A binder for this site faced a mixed chemical problem: covering a helical surface of aromatic and aliphatic side chains while accommodating the charged groups among them. The target was an HTH arsR-type domain-containing protein from Bacteroidota.

Target sequence: MKKKNTDIFGALADPNRRKILMLLSAGILSVSALAEQFEVSRPAISKHIKVLEENNLVTVTDQGRERLCELQQQGFLELYDWIKFYDAFWNEKFNNLENYLNKDL

Starting minibinder, 89 residues: SSSERRRFARKLREFIEYAEENLDNMSEEEALRAFIGAAVLAWFLGLMPYETLEAMIRAYEKAPKPQKKKLIRAILEFLRFPVEAAEEQ

Predicted complex (target, then binder):
Amino acid sequence: MKKKNTDIFGALADPNRRKILMLLSAGILSVSALAEQFEVSRPAISKHIKVLEENNLVTVTDQGRERLCELQQQGFLELYDWIKFYDAFWNEKFNNLENYLNKDL
Amino acid sequence: SSSERRRFARKLREFIEYAEENLDNMSEEEALRAFIGAAVLAWFLGLMPYETLEAMIRAYEKAPKPQKKKLIRAILEFLRFPVEAAEEQ
Repeated sequence: MKKKNTDIFGALADPNRRKILMLLSAGILSVSALAEQFEVSRPAISKHIKVLEENNLVTVTDQGRERLCELQQQGFLELYDWIKFYDAFWNEKFNNLENYLNKDL
Repeated sequence: SSSERRRFARKLREFIEYAEENLDNMSEEEALRAFIGAAVLAWFLGLMPYETLEAMIRAYEKAPKPQKKKLIRAILEFLRFPVEAAEEQ
């Protein structure tokens, strides 16, 4: 079984990946067009895109010889769900501790 | 839709307020994730330009360790303005 290290915060930690997201916020771009915007190799851009795709922040579609990249809303909804889960998680933990302490009274 | 955007903005504002109120009790990693999550979502919602997001992250990376939470507090306070405005639209 292969383990994947998917972490949306790890995906967002890299400035090149954030710039890719910014460029794609203006529209669909090929991998080649994205690579032209950076001073790193095309394989390095492809690796960044793969990380973004694994975290549902970008969709890659093959059309002929081109790989087209587009922002994927799902990754941002997952970040939003992390915020909702974080709030619910802390409220549940706080209530459980309070109930436990009150049992001794 | 605009009602979904307002509801998203309301939840983001509530999270920012929670993070501000609990910042002193957060670990450094928790505080960083709160900052990044709020800032990226604010950018995604169109509430601030990409350049501002990058400036915030760069400032955090350069800040001395004892000042990082102070910086996060200031960033969260700044984010409240555009988020509250979006919530009221």

All structures and binding effects here were calculated, and none was measured. Each design was compared with the working design, the best one up to that point.

## Design 1

The binder's first edits, glutamate 14 to arginine and isoleucine 57 to phenylalanine, raised predicted affinity sharply and were kept. Glu14 had lacked a steady partner, whereas Arg14 formed a salt bridge with target Asp87, as binder Lys11 now did too. Phe57, like the isoleucine, lay against target Arg18. Charge pairing plausibly helped, but neither edit was tested alone.

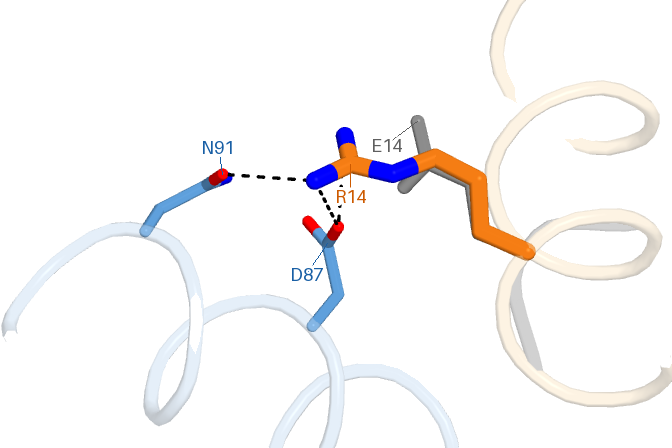
Glutamate 14 to arginine near target Asp87 and Asn91, with the old binder overlaid on the new pose (old side chain gray, new orange, target blue). Each close-up shows one of several predicted models, with close polar atoms joined by dashes; only those that persist from model to model count as bonds in the text.

## Design 2

Phenylalanine 44 to tyrosine with glutamate 54 to lysine was strongly disfavored by the calculation. Either ring touched target Phe76, but Lys54 lost the salt bridge to target Arg18, suggesting a cost for bringing like charges together.

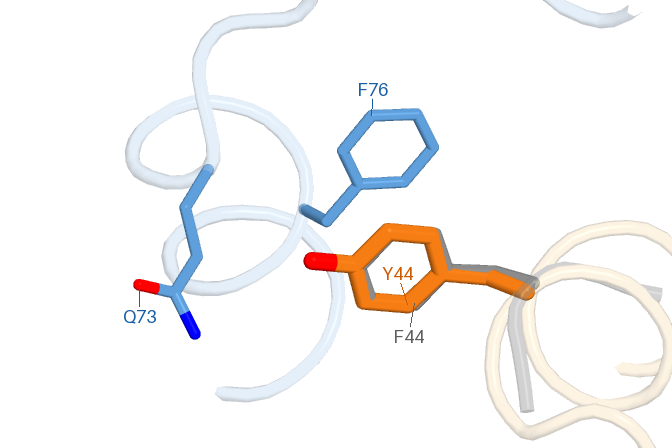
Phenylalanine 44 to tyrosine beside target Gln73 and Phe76.

## Design 3

With phenylalanine 8 to isoleucine, predicted affinity rose, and this became the working design. Both side chains rested on target Tyr80. Binder Lys11 gained contact with target Lys84 while binder Val40 lost target Phe76, an exchange that did not clearly explain the gain.

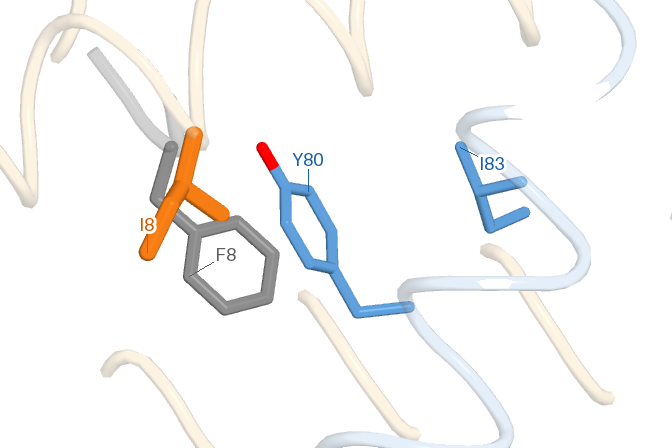
Phenylalanine 8 to isoleucine near target Tyr80 and Ile83.

## Design 4

Arginine 14 to glutamine plus valine 40 to phenylalanine was predicted to weaken binding greatly. Neutral Gln14 only grazed target Asp87, giving up the salt bridge and a hydrogen bond to target Asn91. Phe40 kept target Leu12 but traded Leu79 for Arg18 and Leu21. Lost charge or added bulk could have been responsible.

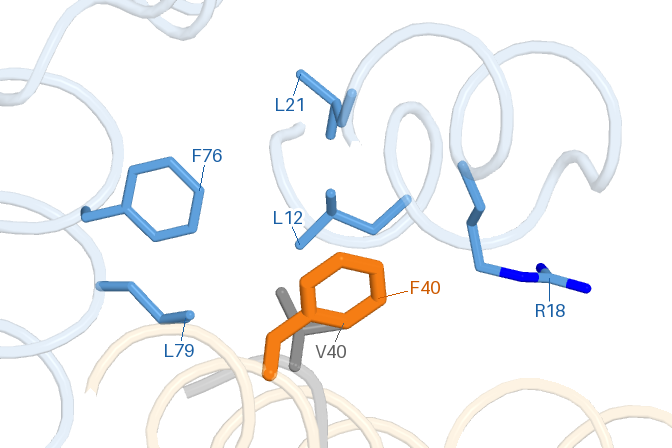
Valine 40 to phenylalanine among target Leu12, Arg18, Leu21, Phe76 and Leu79.

## Design 5

Glutamine 67 to glycine and phenylalanine 78 to tyrosine left predicted affinity about the same and were not kept. Both positions lay in the binder's fourth helix, without steady target contact before or after.

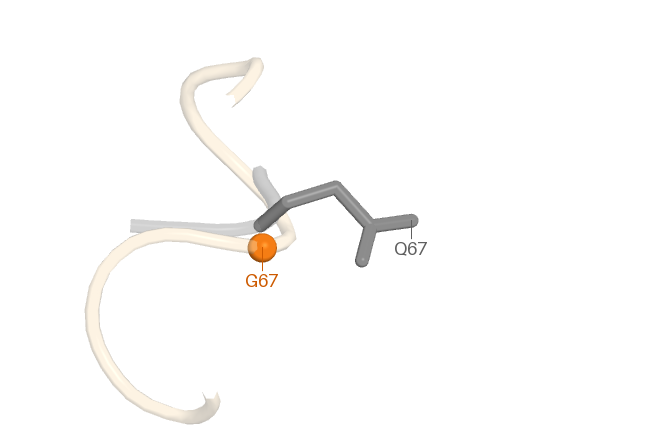
Glutamine 67 to glycine, with no target residue close enough to draw.

## Design 6

After phenylalanine 15 to valine and phenylalanine 44 to alanine, predicted affinity fell steeply. Val15 still met target Trp82, Ile83 and Tyr86, and Ala44 still met target Phe76, but the smaller side chains probably buried less nonpolar surface.

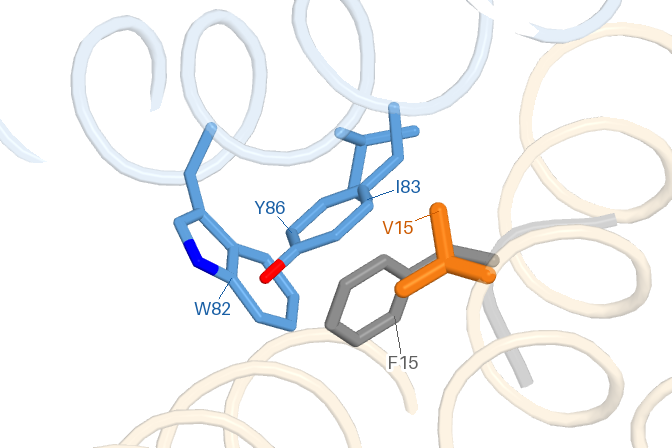
Phenylalanine 15 to valine beside target Trp82, Ile83 and Tyr86.

## Design 7

Arginine 33 to lysine made little difference to predicted affinity, so arginine stayed. Both long, positive side chains reached from the binder's second helix to target Phe9 and Trp82.

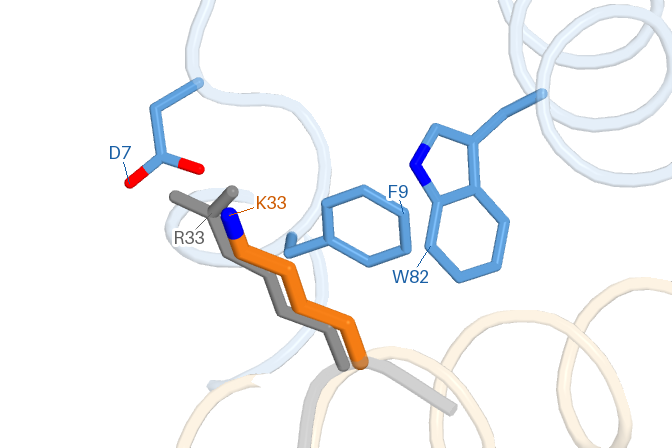
Arginine 33 to lysine near target Asp7, Phe9 and Trp82.

## Design 8

Leucine 41 to tryptophan with glutamate 54 to asparagine was expected to hurt badly. Leu41 had nestled against target Tyr80 and Ile83, and Glu54 had paired with target Arg18. The new binder could not be placed reliably, so crowding and lost charge remained conjectures.

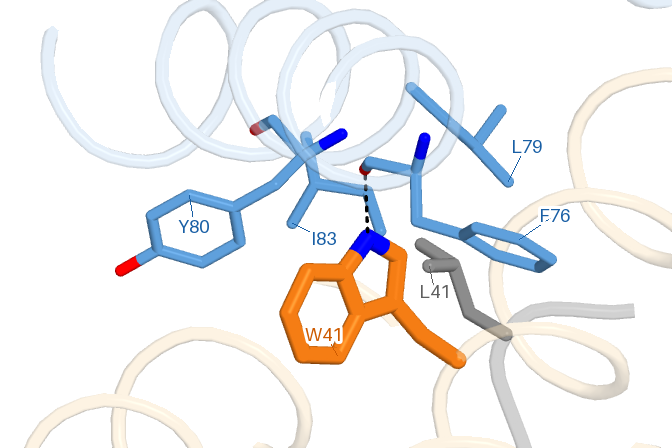
Leucine 41 to tryptophan among target Phe76, Leu79, Tyr80 and Ile83.

## Design 9

For arginine 33 to tryptophan, predicted affinity was much lower. The ring kept target Phe9 and Trp82 and added Thr6, but binder Lys11 lost its contact with target Lys84 and its salt bridge to Asp87. The rigid ring may have shifted the binder, or the missing positive charge may have mattered.

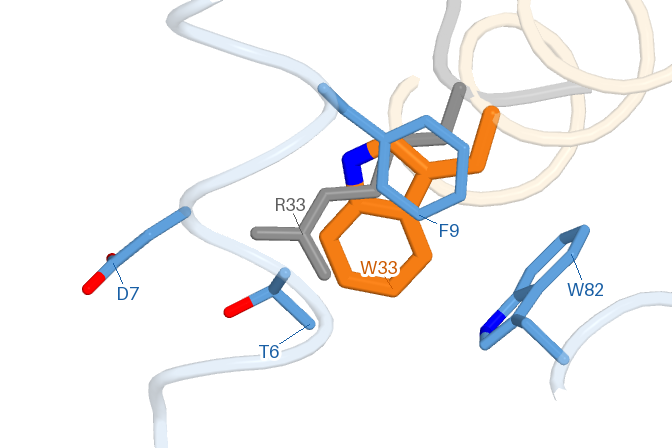
Arginine 33 to tryptophan near target Thr6, Asp7, Phe9 and Trp82.

## Design 10

Glutamate 54 to glutamine, in the binder's third helix, lowered predicted affinity. Glutamine still touched target Arg18, with a hydrogen bond replacing the salt bridge. Because the two side chains are similar in shape, this pointed to the value of the negative charge.

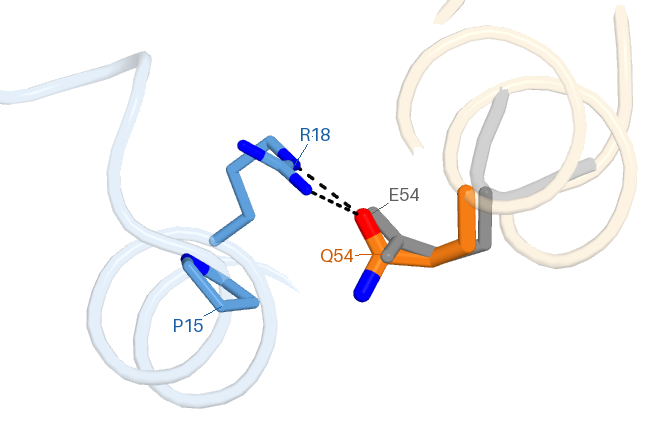
Glutamate 54 to glutamine beside target Pro15 and Arg18.

## Design 11

Isoleucine 8 to phenylalanine and phenylalanine 57 to arginine were together heavily disfavored by the calculation. The old residues had touched target Tyr80 and Arg18, respectively, while the new binding geometry was uncertain. The first edit undid an earlier gain, and the second may have repelled Arg18.

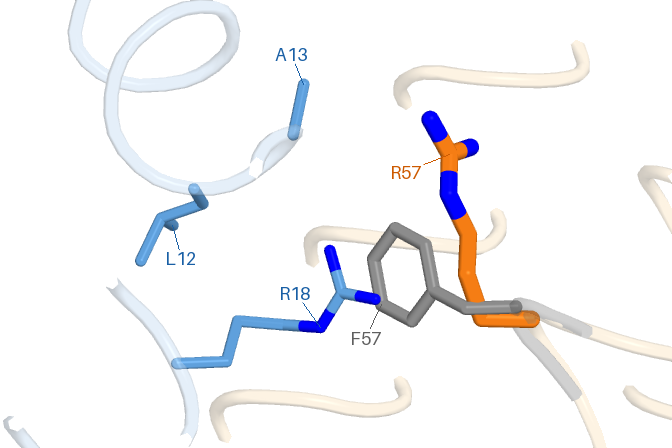
Phenylalanine 57 to arginine near target Leu12, Ala13 and Arg18.

## Design 12

Combining lysine 11 to phenylalanine, phenylalanine 15 to methionine and leucine 41 to lysine made predicted affinity fall sharply. No trustworthy arrangement emerged. The edits removed a salt-bridge partner of target Asp87, took a ring from beside target Trp82 and Tyr86, and put a charge where leucine had met target Tyr80 and Ile83. Any could have contributed.

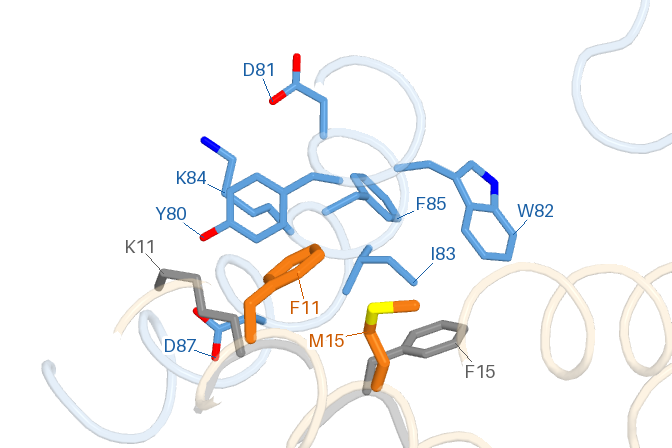
Lysine 11 to phenylalanine and phenylalanine 15 to methionine, overlaid on the earlier pose near target Tyr80, Trp82, Ile83, Lys84 and Asp87.

## Design 13

On its own, glutamate 54 to lysine was predicted to weaken binding greatly. Target Arg18 again lost its salt bridge and its contact with binder Tyr50. Reversing the charge cost more than neutralizing it, consistent with repulsion, and could by itself have explained design 2.

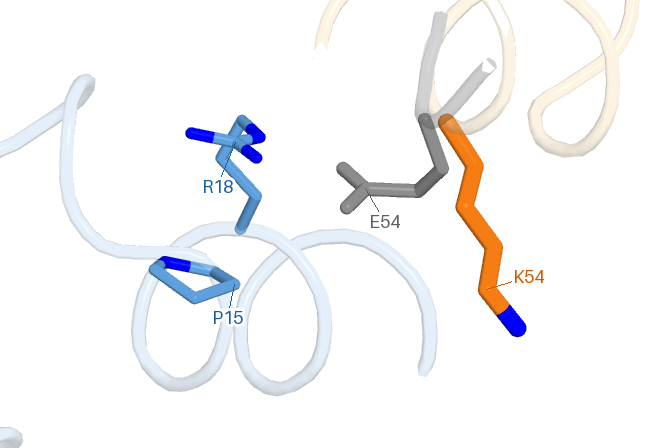
Glutamate 54 to lysine beside target Pro15 and Arg18.

## Design 14

With lysine 11 to isoleucine, glycine 37 to alanine and phenylalanine 44 to tyrosine, predicted affinity was higher, and all three entered the working design. Ile11 gave up the salt bridge to target Asp87 but added Ile83 alongside Tyr80 and Lys84. Where glycine had only brushed target Phe9 and Leu79, Ala37 settled against Leu79 and Trp82. Tyr44 stayed on target Phe76, which binder Val40 regained. Fuller nonpolar packing was a likely explanation, though no single edit could claim the gain.

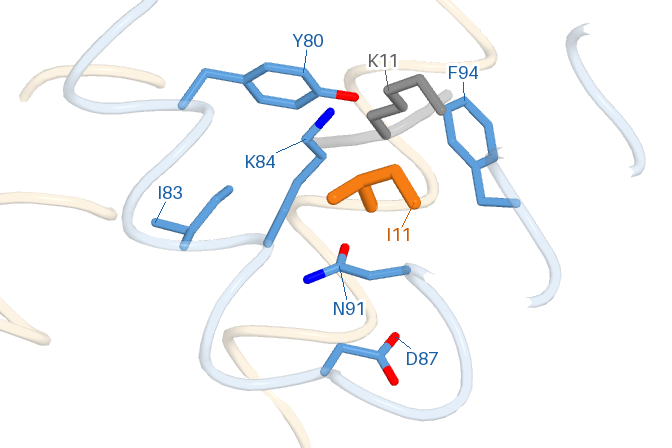
Lysine 11 to isoleucine near target Tyr80, Ile83, Lys84 and Asp87.

## Design 15

Arginine 33 to lysine, repeated on the new working design, left predicted affinity essentially unchanged and was not adopted. Lysine again preserved the contacts with target Phe9 and Trp82.

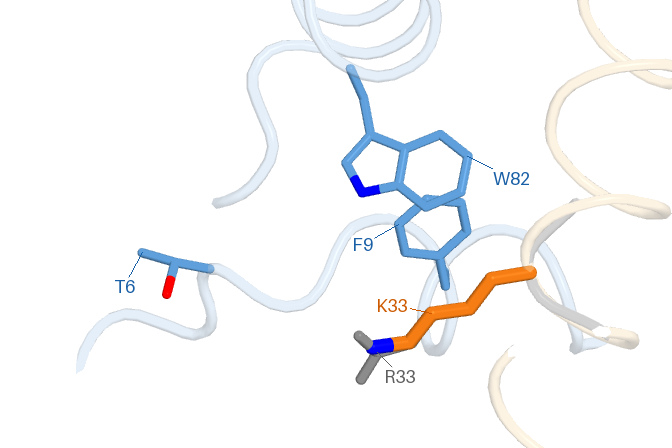
Arginine 33 to lysine beside target Thr6, Phe9 and Trp82.

## Design 16

Alanine 19 to valine was expected neither to help nor to hurt appreciably, and alanine remained. Neither residue engaged the target steadily from this spot in the binder's first helix.

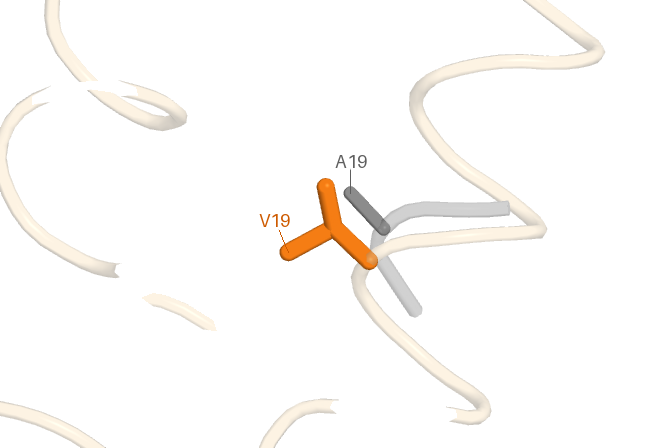
Alanine 19 to valine, with no target residue near enough to show.

## Design 17

Alanine 37 to arginine, leucine 41 to phenylalanine and tyrosine 44 to aspartate gave far lower predicted affinity. These second-helix positions had covered target Phe76, Leu79, Tyr80, Trp82 and Ile83. The new complex could not be modelled confidently, but two charges and a bulkier residue probably suited that oily surface poorly.

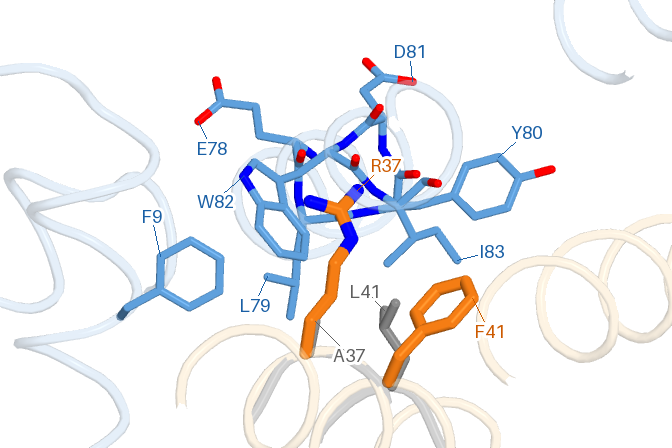
Alanine 37 to arginine and leucine 41 to phenylalanine, overlaid on the earlier pose near target Phe9, Leu79, Tyr80, Trp82 and Ile83.

## Design 18

Phenylalanine 15 to alanine was disfavored by the calculation. The ring had spanned target Trp82, Ile83 and Tyr86, whereas alanine reached only Ile83, suggesting that the aromatic contacts mattered.

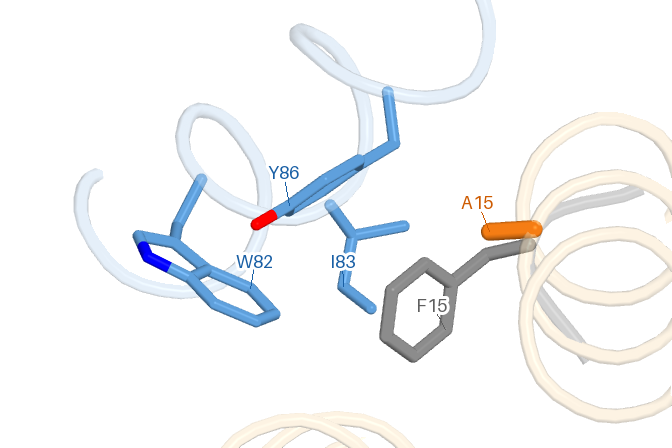
Phenylalanine 15 to alanine beside target Trp82, Ile83 and Tyr86.

## What the predictions favored

Design 14 was the best overall, with a confidently modelled interface and far higher predicted affinity than the start. It carried the new residues Ile8, Ile11, Arg14, Ala37, Tyr44 and Phe57.

Final sequence: SSSERRRIARILRRFIEYAEENLDNMSEEEALRAFIAAAVLAWYLGLMPYETLEAMFRAYEKAPKPQKKKLIRAILEFLRFPVEAAEEQ

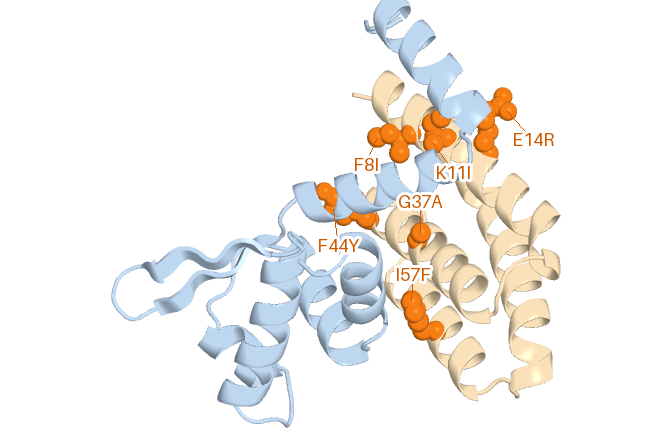
The final complex, with the target pale blue, the binder pale orange and side chains differing from the start as orange spheres.

The predictions favored a fitted nonpolar face with complementary charges beside it. On the binder's first helix, that meant aliphatic Ile8 and Ile11 against target Tyr80, and an aromatic ring at 15 across target Trp82, Ile83 and Tyr86. On the second, it meant small Ala37 and aliphatic Val40 and Leu41 around target Leu79, with phenylalanine or tyrosine at 44 on target Phe76. Arginine and lysine served about equally at 33. Binder Leu12, Tyr18, Ile36, Trp43 and Tyr50 also lined the interface but were never varied.

The clearest charge preference was for an acidic residue at binder position 54, facing target Arg18. Binder Phe57 beside that arginine and Arg14 opposite target Asp87 were favored as a pair; like the choices at 11, 37, 40, 41 and 44, they rested on combined edits. The calculations argued against neutralizing or reversing the charge at 54, shrinking Phe15 or placing tryptophan at 33, and, less directly, against putting charges or extra-bulky rings into the nonpolar center.